# Fitting a minibinder to the helix and strand edge of a GIY-YIG domain

A site that combines a helix with an exposed β-strand poses two chemical problems at once. The strand offers backbone groups for hydrogen bonding, while the helix and nearby loops mix nonpolar patches with charged side chains. Here the site belongs to a bacterial GIY-YIG domain-containing protein, and the binder has 92 residues.

Target sequence: MAMSSEGKTSYFYVLHCRDGTLYAGYTTNLERRLKEHNTGIGAKYTRLKKRRPLRMIYAEAHPSRSAATKAEAAFKKRTRSQKNTFLIEQGIKIPFEKQKTCIIREEPIKDDQHAEKL

Starting binder: QSVREIRLSARQERRLAEILRERYPDDSPSDAVELRAYVRDDDGDGSVTAAFQFVRRLAAAAAAPGERVIDFTPIVVEDRAEYEEIMRRVDA

Here is the predicted structure of the unmutated complex.
């Protein structure tokens, strides 16, 4: 996350690892979490040198930790082909090795805000 | 095993970006970008891992409504001699 205050927005995010694999995670601060992964103190999976550098290619904001971790879990259950399809639908370019940018969906999934208008 | 942000003056940041563009031209954006530098230096085993993260925030007009597009381009250096030379040149 470039501008948000730490701890306020819940993100589900996806990294593309140097070895071509994908990693999905949760954070409240995208930039901090990326640095943790790339300095070797992130997740056990991303500590391997063959997986660094990691590039964050996708993130989406959620209204709560629960919502973000639910989205993360749903992504993790997908096959790699299904993960690719999901990411392409979000605008991520193939091959992922060429994707230099991260697409971040900042608008929370529409939900309880609608209910508040009754 | 702590990670430290390397505090850079504006001059040092420009110098680091120049060095990284020389060493890693395929991974260094040519545009003006923010550059963040982090290091984990494990005195116990002598290992080092430095992450240099170029950050460029694209204009809102380049993104769909409700989206941001950010260039997070990390360069990771784990060779101590290379890391120390880069930082020596930054500090020179």
């Amino acid at each position: 996350m470039a501008m948000s205050s730490e701890g306020k927005t819940s993100y589900f995010y996806v990294l593309h690892c140097r070895d071509g694999t994908l990693y999905a995670g949760y954070t409240t601060n995208l930039e901090r979490r990326l640095k943790e992964h790339n300095t070797g103190i992130g997740a056990k999976y991303t500590r391997l040198k063959k997986r660094r550098p990691l590039r964050m290619i996708y993130a989406e904001a959620h209204p709560s930790r629960s919502a973000a971790t639910k989205a993360e879990a749903a992504f993790k259950k997908r096959t790699r082909s299904q993960k690719n399809t999901f990411l392409i639908e979000q605008g991520i370019k193939i091959p992922f090795e060429k994707q230099k940018t991260c697409i971040i969906r900042e608008e929370p999934i529409k939900d309880d805000q609608h209910a508040e208008k009754l | 095993q702590s990670v430290r942000e390397i505090r850079l003056s504006a001059r040092q940041e420009r110098r680091l970006a120049e060095i990284l563009r020389e060493r890693y031209p395929d991974d260094s954006p040519s545009d003006a970008v923010e550059l963040r530098a982090y290091v984990r230096d494990d005195d116990g085993d002598g290992s080092v891992t430095a992450a240099f993260q170029f950050v460029r925030r694209l204009a809102a007009a380049a993104a769909a409504p409700g989206e941001r597009v950010i260039d997070f381009t990390p360069i990771v250096v784990e060779d101590r001699a290379e890391y120390e030379e880069i930082m020596r040149r930054v500090d020179a």

All structures here are models, so every effect on binding is a prediction, not a measurement.

At the start, the binder's third strand pairs with the target's strand at C102 and I104. Its first two strands lie against the target helix that runs through E31, L34, K35, N38 and T39. Each variant edits the running best and is compared with it.

## The sheet face and its margins

Q53Y/E78Q leaves computed binding about level, and neither edit is kept. On the binder's second strand, tyrosine still rests against target L34 and K35, trading glutamine's hydrogen bond to the K35 backbone for bonds to the L34 backbone and N38. In the loop after the third strand, Q78 replaces a salt bridge to target R52 with a hydrogen bond and also bonds to the K49 backbone. These exchanges may roughly balance.

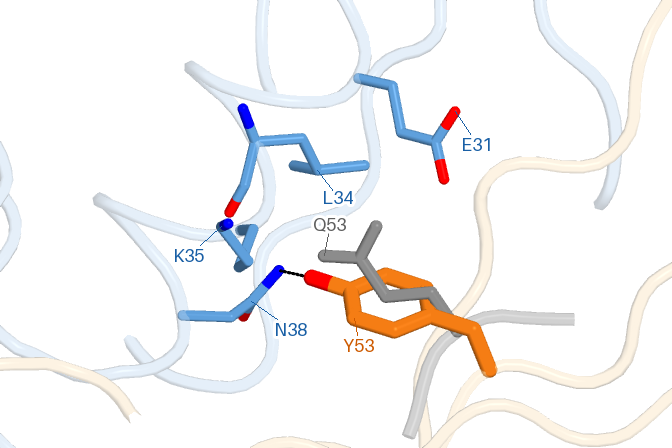
Q53Y beside target E31, L34, K35 and N38, with the old side chain gray, the new one orange and target residues blue. In every panel, a dashed line is a polar contact in that particular model; the discussion ignores those that don't recur across predictions.

S2R/T73S is a better predicted binder and becomes the running best. Position 2, near the binder's N-terminus, has no lasting target contact with either side chain. On the third strand, threonine only grazes target K100, and serine grazes K100 and R55. Neighboring binder F72 gains packing against target E31, so a small shift of the strand may contribute, but the edited residues' own contacts explain little.

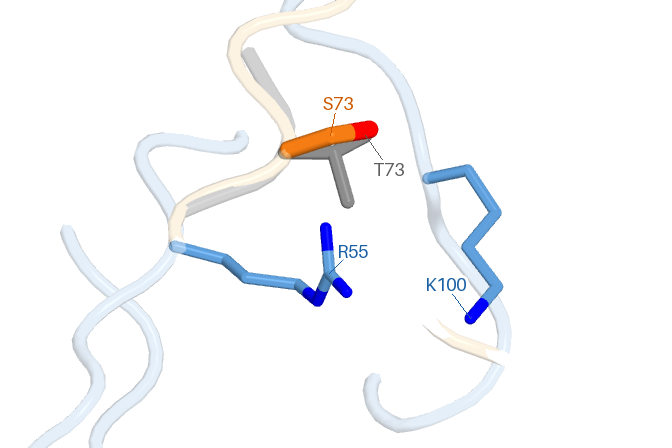
T73S with target R55 and K100.

With Q53D/L58R/E67V, computed binding goes up again, and all three edits carry forward. Binder D53 gives up glutamine's contacts with target K35 and only brushes L34, while position 58 stays marginal beside target T101. V67, on the third strand, loses glutamate's salt bridge to target R105 and its packing on I103.

Elsewhere, hydrogen bonds from binder D26 and R68 to target K100 and Y11, respectively, disappear. However, binder D71 gains one to target T101, and F72 pairs its backbone with target K100. This longer strand pairing may outweigh the losses, though no single edit can be credited.

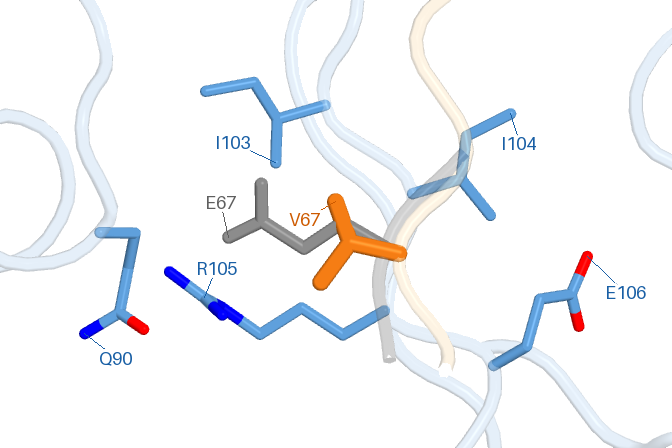
E67V among target Q90, I103, I104, R105 and E106.

## The binder's loops and the target helix

V3Y/D26K/G66E is a much poorer predicted binder. Near the N-terminus, valine sits against target K35, T39 and I41; the larger tyrosine leaves T39 and reaches E36. Binder K26 loses a faint contact with target K100. In the loop before the third strand, E66 keeps glycine's backbone bond to target E106 but loses the one to E107. Binder R57 and F72 also lose their contacts with target E31. Glutamate may suit position 66 badly, being less flexible than glycine and close to acidic target residues.

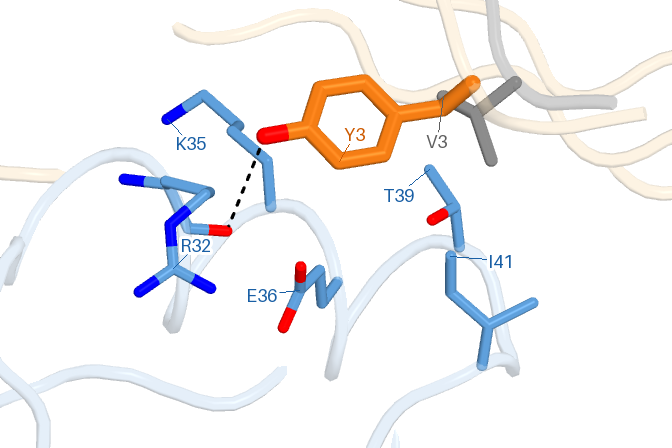
V3Y near target R32, K35, E36, T39 and I41.

D53M/V55I/A59P raises computed binding and becomes the running best. Methionine packs against target L34, which aspartate hardly reached, and a flexible nonpolar chain is a natural partner for leucine. Further along the second strand, I55 now brushes target E31, while loop position 59 remains out of contact. Binder P74 also gains packing on target N38. Better coverage of the helix is a plausible cause, although the edits are not tested separately.

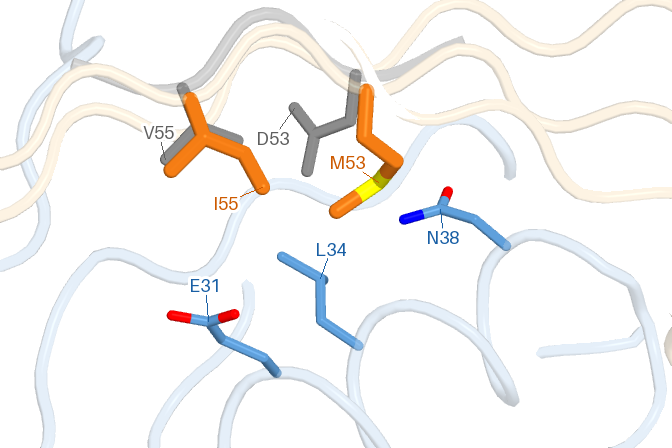
D53M and V55I facing target E31, L34 and N38.

For R40S/M53Y/P74K, computed binding falls steeply, and the model cannot place the binder with confidence. In the running best, R40 on the first strand bonds to the backbone of target T39, M53 covers L34, and P74 on the third strand nestles against N38, P53 and R55. Tyrosine at 53 was tolerated earlier, which directs suspicion toward the other edits. Lysine at 74, in particular, would put a long cation beside target R55.

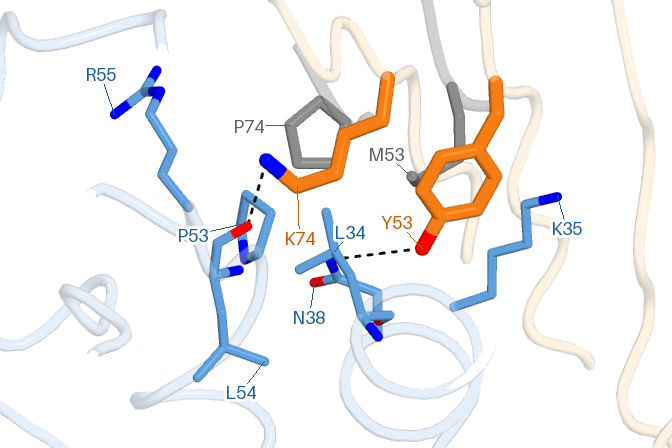
P74K and M53Y with target L34, K35, N38, P53, L54 and R55.

## The third strand and the adjoining basic patch

Y38I/V76Y/E78P sends computed binding sharply down. On the first strand, isoleucine keeps tyrosine's packing on target K35 and adds T39. The larger change lies at the end of the third strand: Y76 loses valine's contacts with target N38, R52 and P53, and P78 loses glutamate's hold on K49 and R52. Binder F72 also leaves target E31. New salt bridges from binder E5 and R36 to the helix apparently cannot offset the release of this end.

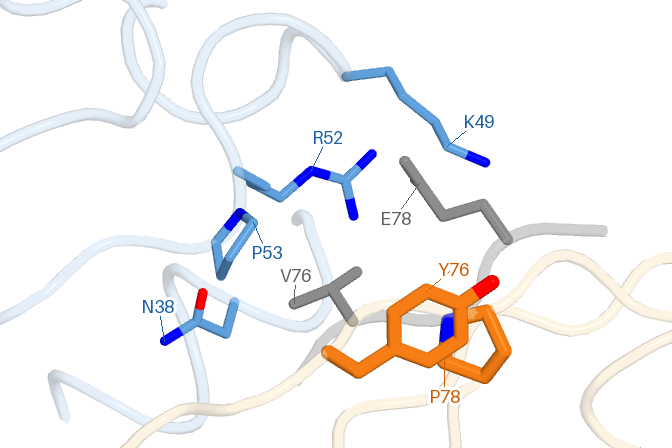
V76Y and E78P near target N38, K49, R52 and P53.

A51Q/F72S/E78K is also a far poorer predicted binder, with no reliable placement on the target. Previously, the small A51 on the second strand lay against target N38, and F72 covered E31, L34, M56 and C102. Serine cannot fill the ring's space, glutamine may crowd N38, and lysine at 78 would face the positive K49 and R52. Any of these could contribute.

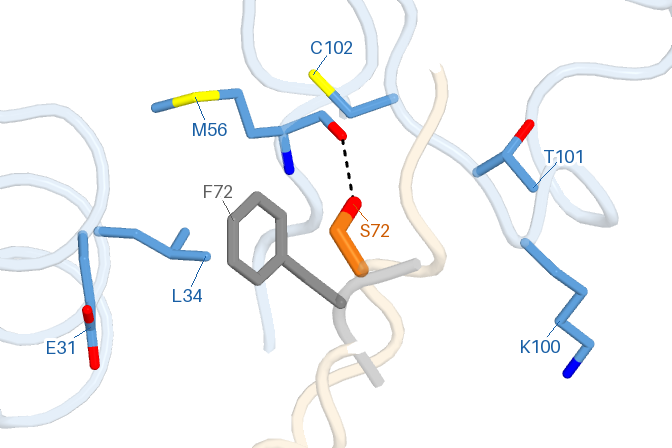
F72S with target E31, L34, M56, K100, T101 and C102.

Computed binding drops with D26V/Y38F/R57Y. Phenylalanine preserves the packing on target K35, but the binder's loop at 26 loses the backbone hydrogen bond to target K100 that the running best had regained. On the second strand, Y57 reduces arginine's salt bridge with target E31 to a hydrogen bond. Binder R36 picks up a salt bridge to E31, yet the lost polar contacts seem to matter more.

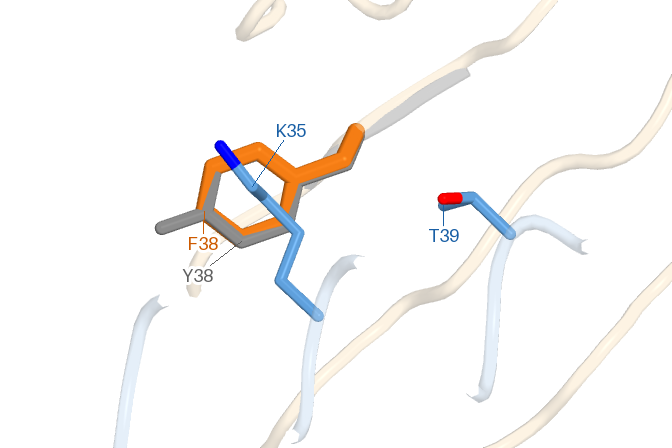
Y38F beside target K35 and T39.

V67H/F72K makes a much poorer predicted binder. Histidine packs on target I103 and R105 more fully than valine does. Lysine at 72, however, retains only target L34, losing the ring's contacts with E31, M56 and C102 and the backbone bond to K100. Binder D71 and R57 lose their polar links to target T101 and E31, though R36 gains a salt bridge to E31. Together with the serine variant, this suggests that the largely nonpolar patch favors a bulky, uncharged side chain.

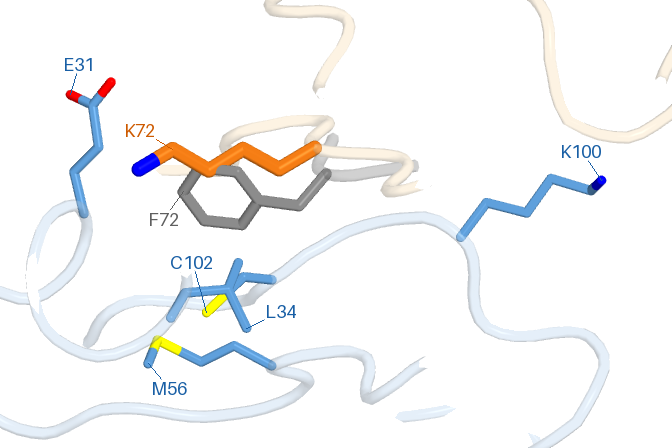
F72K with target E31, L34, M56, K100 and C102.

## The helix flanks and the paired strands

D27K/I55L lowers computed binding. In a binder loop, K27 loses aspartate's light touch on target K100, while L55 packs more fully on target E31 than isoleucine does. Binder R40 also comes close to the like-charged target R52. Unfavorable electrostatics may contribute, as may leucine's weaker preference for strands, but the contacts do not settle the cause.

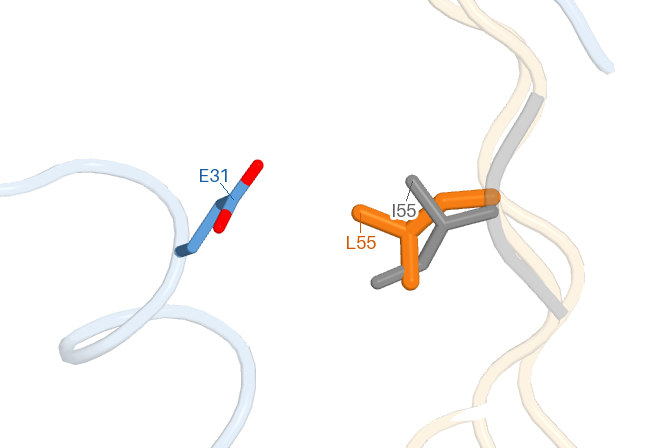
I55L next to target E31.

R40M/R68L/V69A is a poorer predicted binder too. Methionine trades the hydrogen bond to the target T39 backbone for packing on I41. On the third strand, L68 keeps its backbone pairing with target I104 but loses arginine's packing there, its salt bridge to E106 and its hydrogen bond to Y11. A69 only skims target T101, where valine packed, and binder F72 loses its backbone bond to target K100. These side chains probably help brace the paired strands.

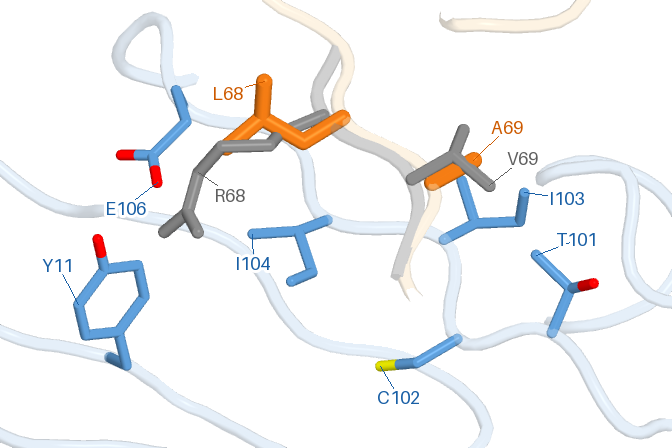
R68L and V69A along target Y11, T101, C102, I103, I104 and E106.

With V3T/R40E, computed binding goes down. Threonine resembles valine in shape and adds a hydrogen bond to target T39, but it loses packing on K35 and I41. Binder E40 rests on target I41 and, unlike arginine, cannot donate a side-chain hydrogen bond to the T39 backbone. Every replacement of R40 has accompanied a decline, consistent with a useful role for that bond, although none was made alone.

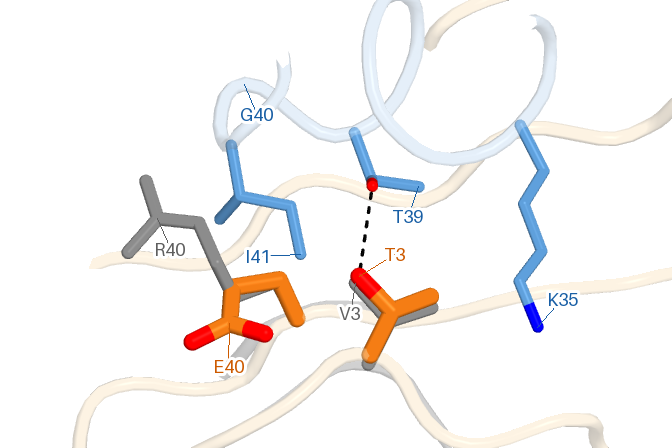
V3T and R40E around target K35, T39, G40 and I41.

A51R/P74D brings a large fall in computed binding, and the complex has no dependable modelled arrangement. Both original binder residues are compact and pack against target N38. Aspartate at 74 might seem a good partner for target R55, yet variants with either charge here fare badly, as do both with a larger residue at 51. Close fit may matter more than charge in this region.

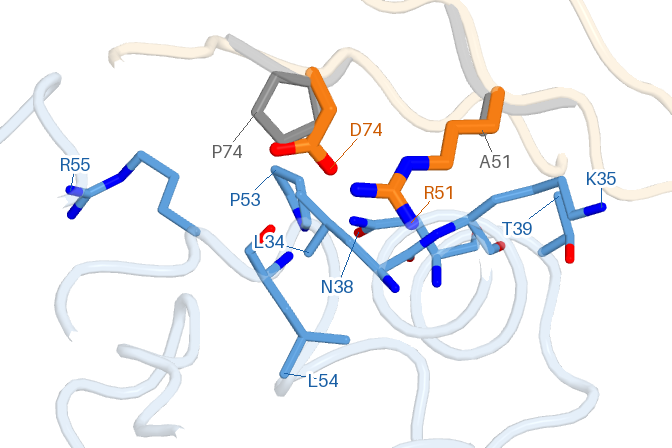
A51R and P74D, laid onto the earlier design's pose, with target L34, K35, N38, T39, P53, L54 and R55.

G66V/R68Y is a far poorer predicted binder. Valine packs on target I103 but loses glycine's backbone bonds to E106 and E107. Tyrosine keeps the pairing with target I104 and reaches M1, while giving up arginine's links to Y11 and E106. Binder R36, Y38 and I55 all gain contacts with target E31, but these apparently cannot make up for fraying this end of the paired strands.

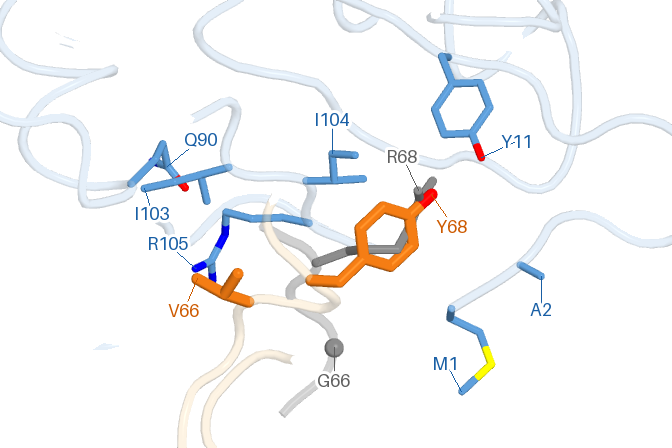
R68Y and G66V near target M1, A2, Y11, Q90, I103, I104 and R105.

I70V/D71I/E78Q leaves computed binding essentially unchanged, so the running best stands. On the third strand, V70 preserves both the backbone bond to target C102 and the packing on I104. I71 loses aspartate's hydrogen bond to target T101, and binder F72 loses its backbone bond to K100, while binder I55 packs more fully on target E31. Q78 again substitutes a hydrogen bond for the salt bridge to target R52. The strand pairing thus seems to tolerate some loss at its K100 end.

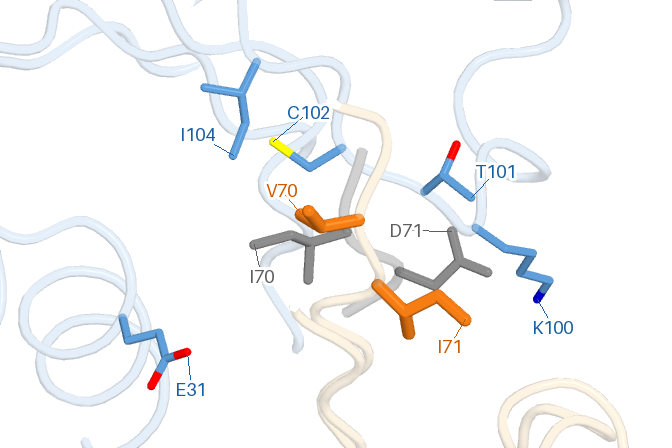
I70V and D71I with target E31, K100, T101, C102 and I104.

## What the target asks of a binder

The best design overall is the one produced by D53M/V55I/A59P. Relative to the start it carries S2R/Q53M/V55I/L58R/A59P/E67V/T73S, and it is a far better predicted binder with a confidently modelled interface.

Final binder: QRVREIRLSARQERRLAEILRERYPDDSPSDAVELRAYVRDDDGDGSVTAAFMFIRRRPAAAAAPGVRVIDFSPIVVEDRAEYEEIMRRVDA

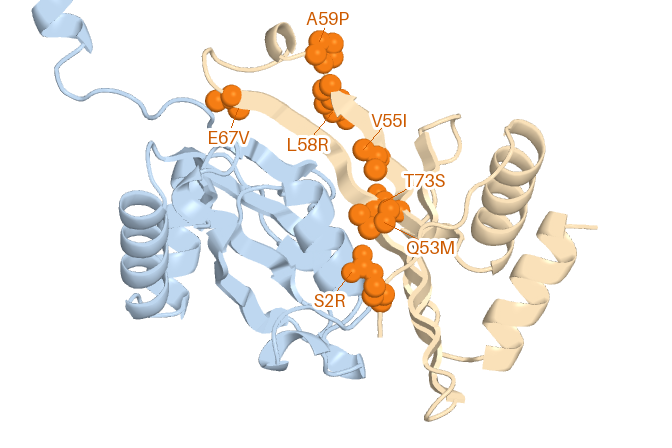
The final complex, with the target pale blue, the binder pale orange and side chains that differ from the start as orange spheres.

The predictions favor a binder strand paired along target K100 to E107. Glycine at binder position 66 suits the entry to that strand, arginine at 68 reaches target Y11 and E106, and branched nonpolar residues at 69 and 70 cover target T101 and I104. Phenylalanine at 72 spans target L34, M56 and C102, linking the strand edge to the helix.

Along the helix, the models favor compact binder residues A51, P74 and V76 around target N38, with V3 against I41 and M53 against L34. Binder R40 donates to the target T39 backbone, and R57 pairs with target E31. Position 78 appears to accept either glutamate or glutamine facing target R52.

Because the edits come in groups, these preferences remain inferences. The predictions argue against small or charged replacements for binder F72, bulk or charge crowded around target N38, positive charge facing target K49 and R52, and edits that trade the hydrogen bonds of binder G66 and R68 for nonpolar contact.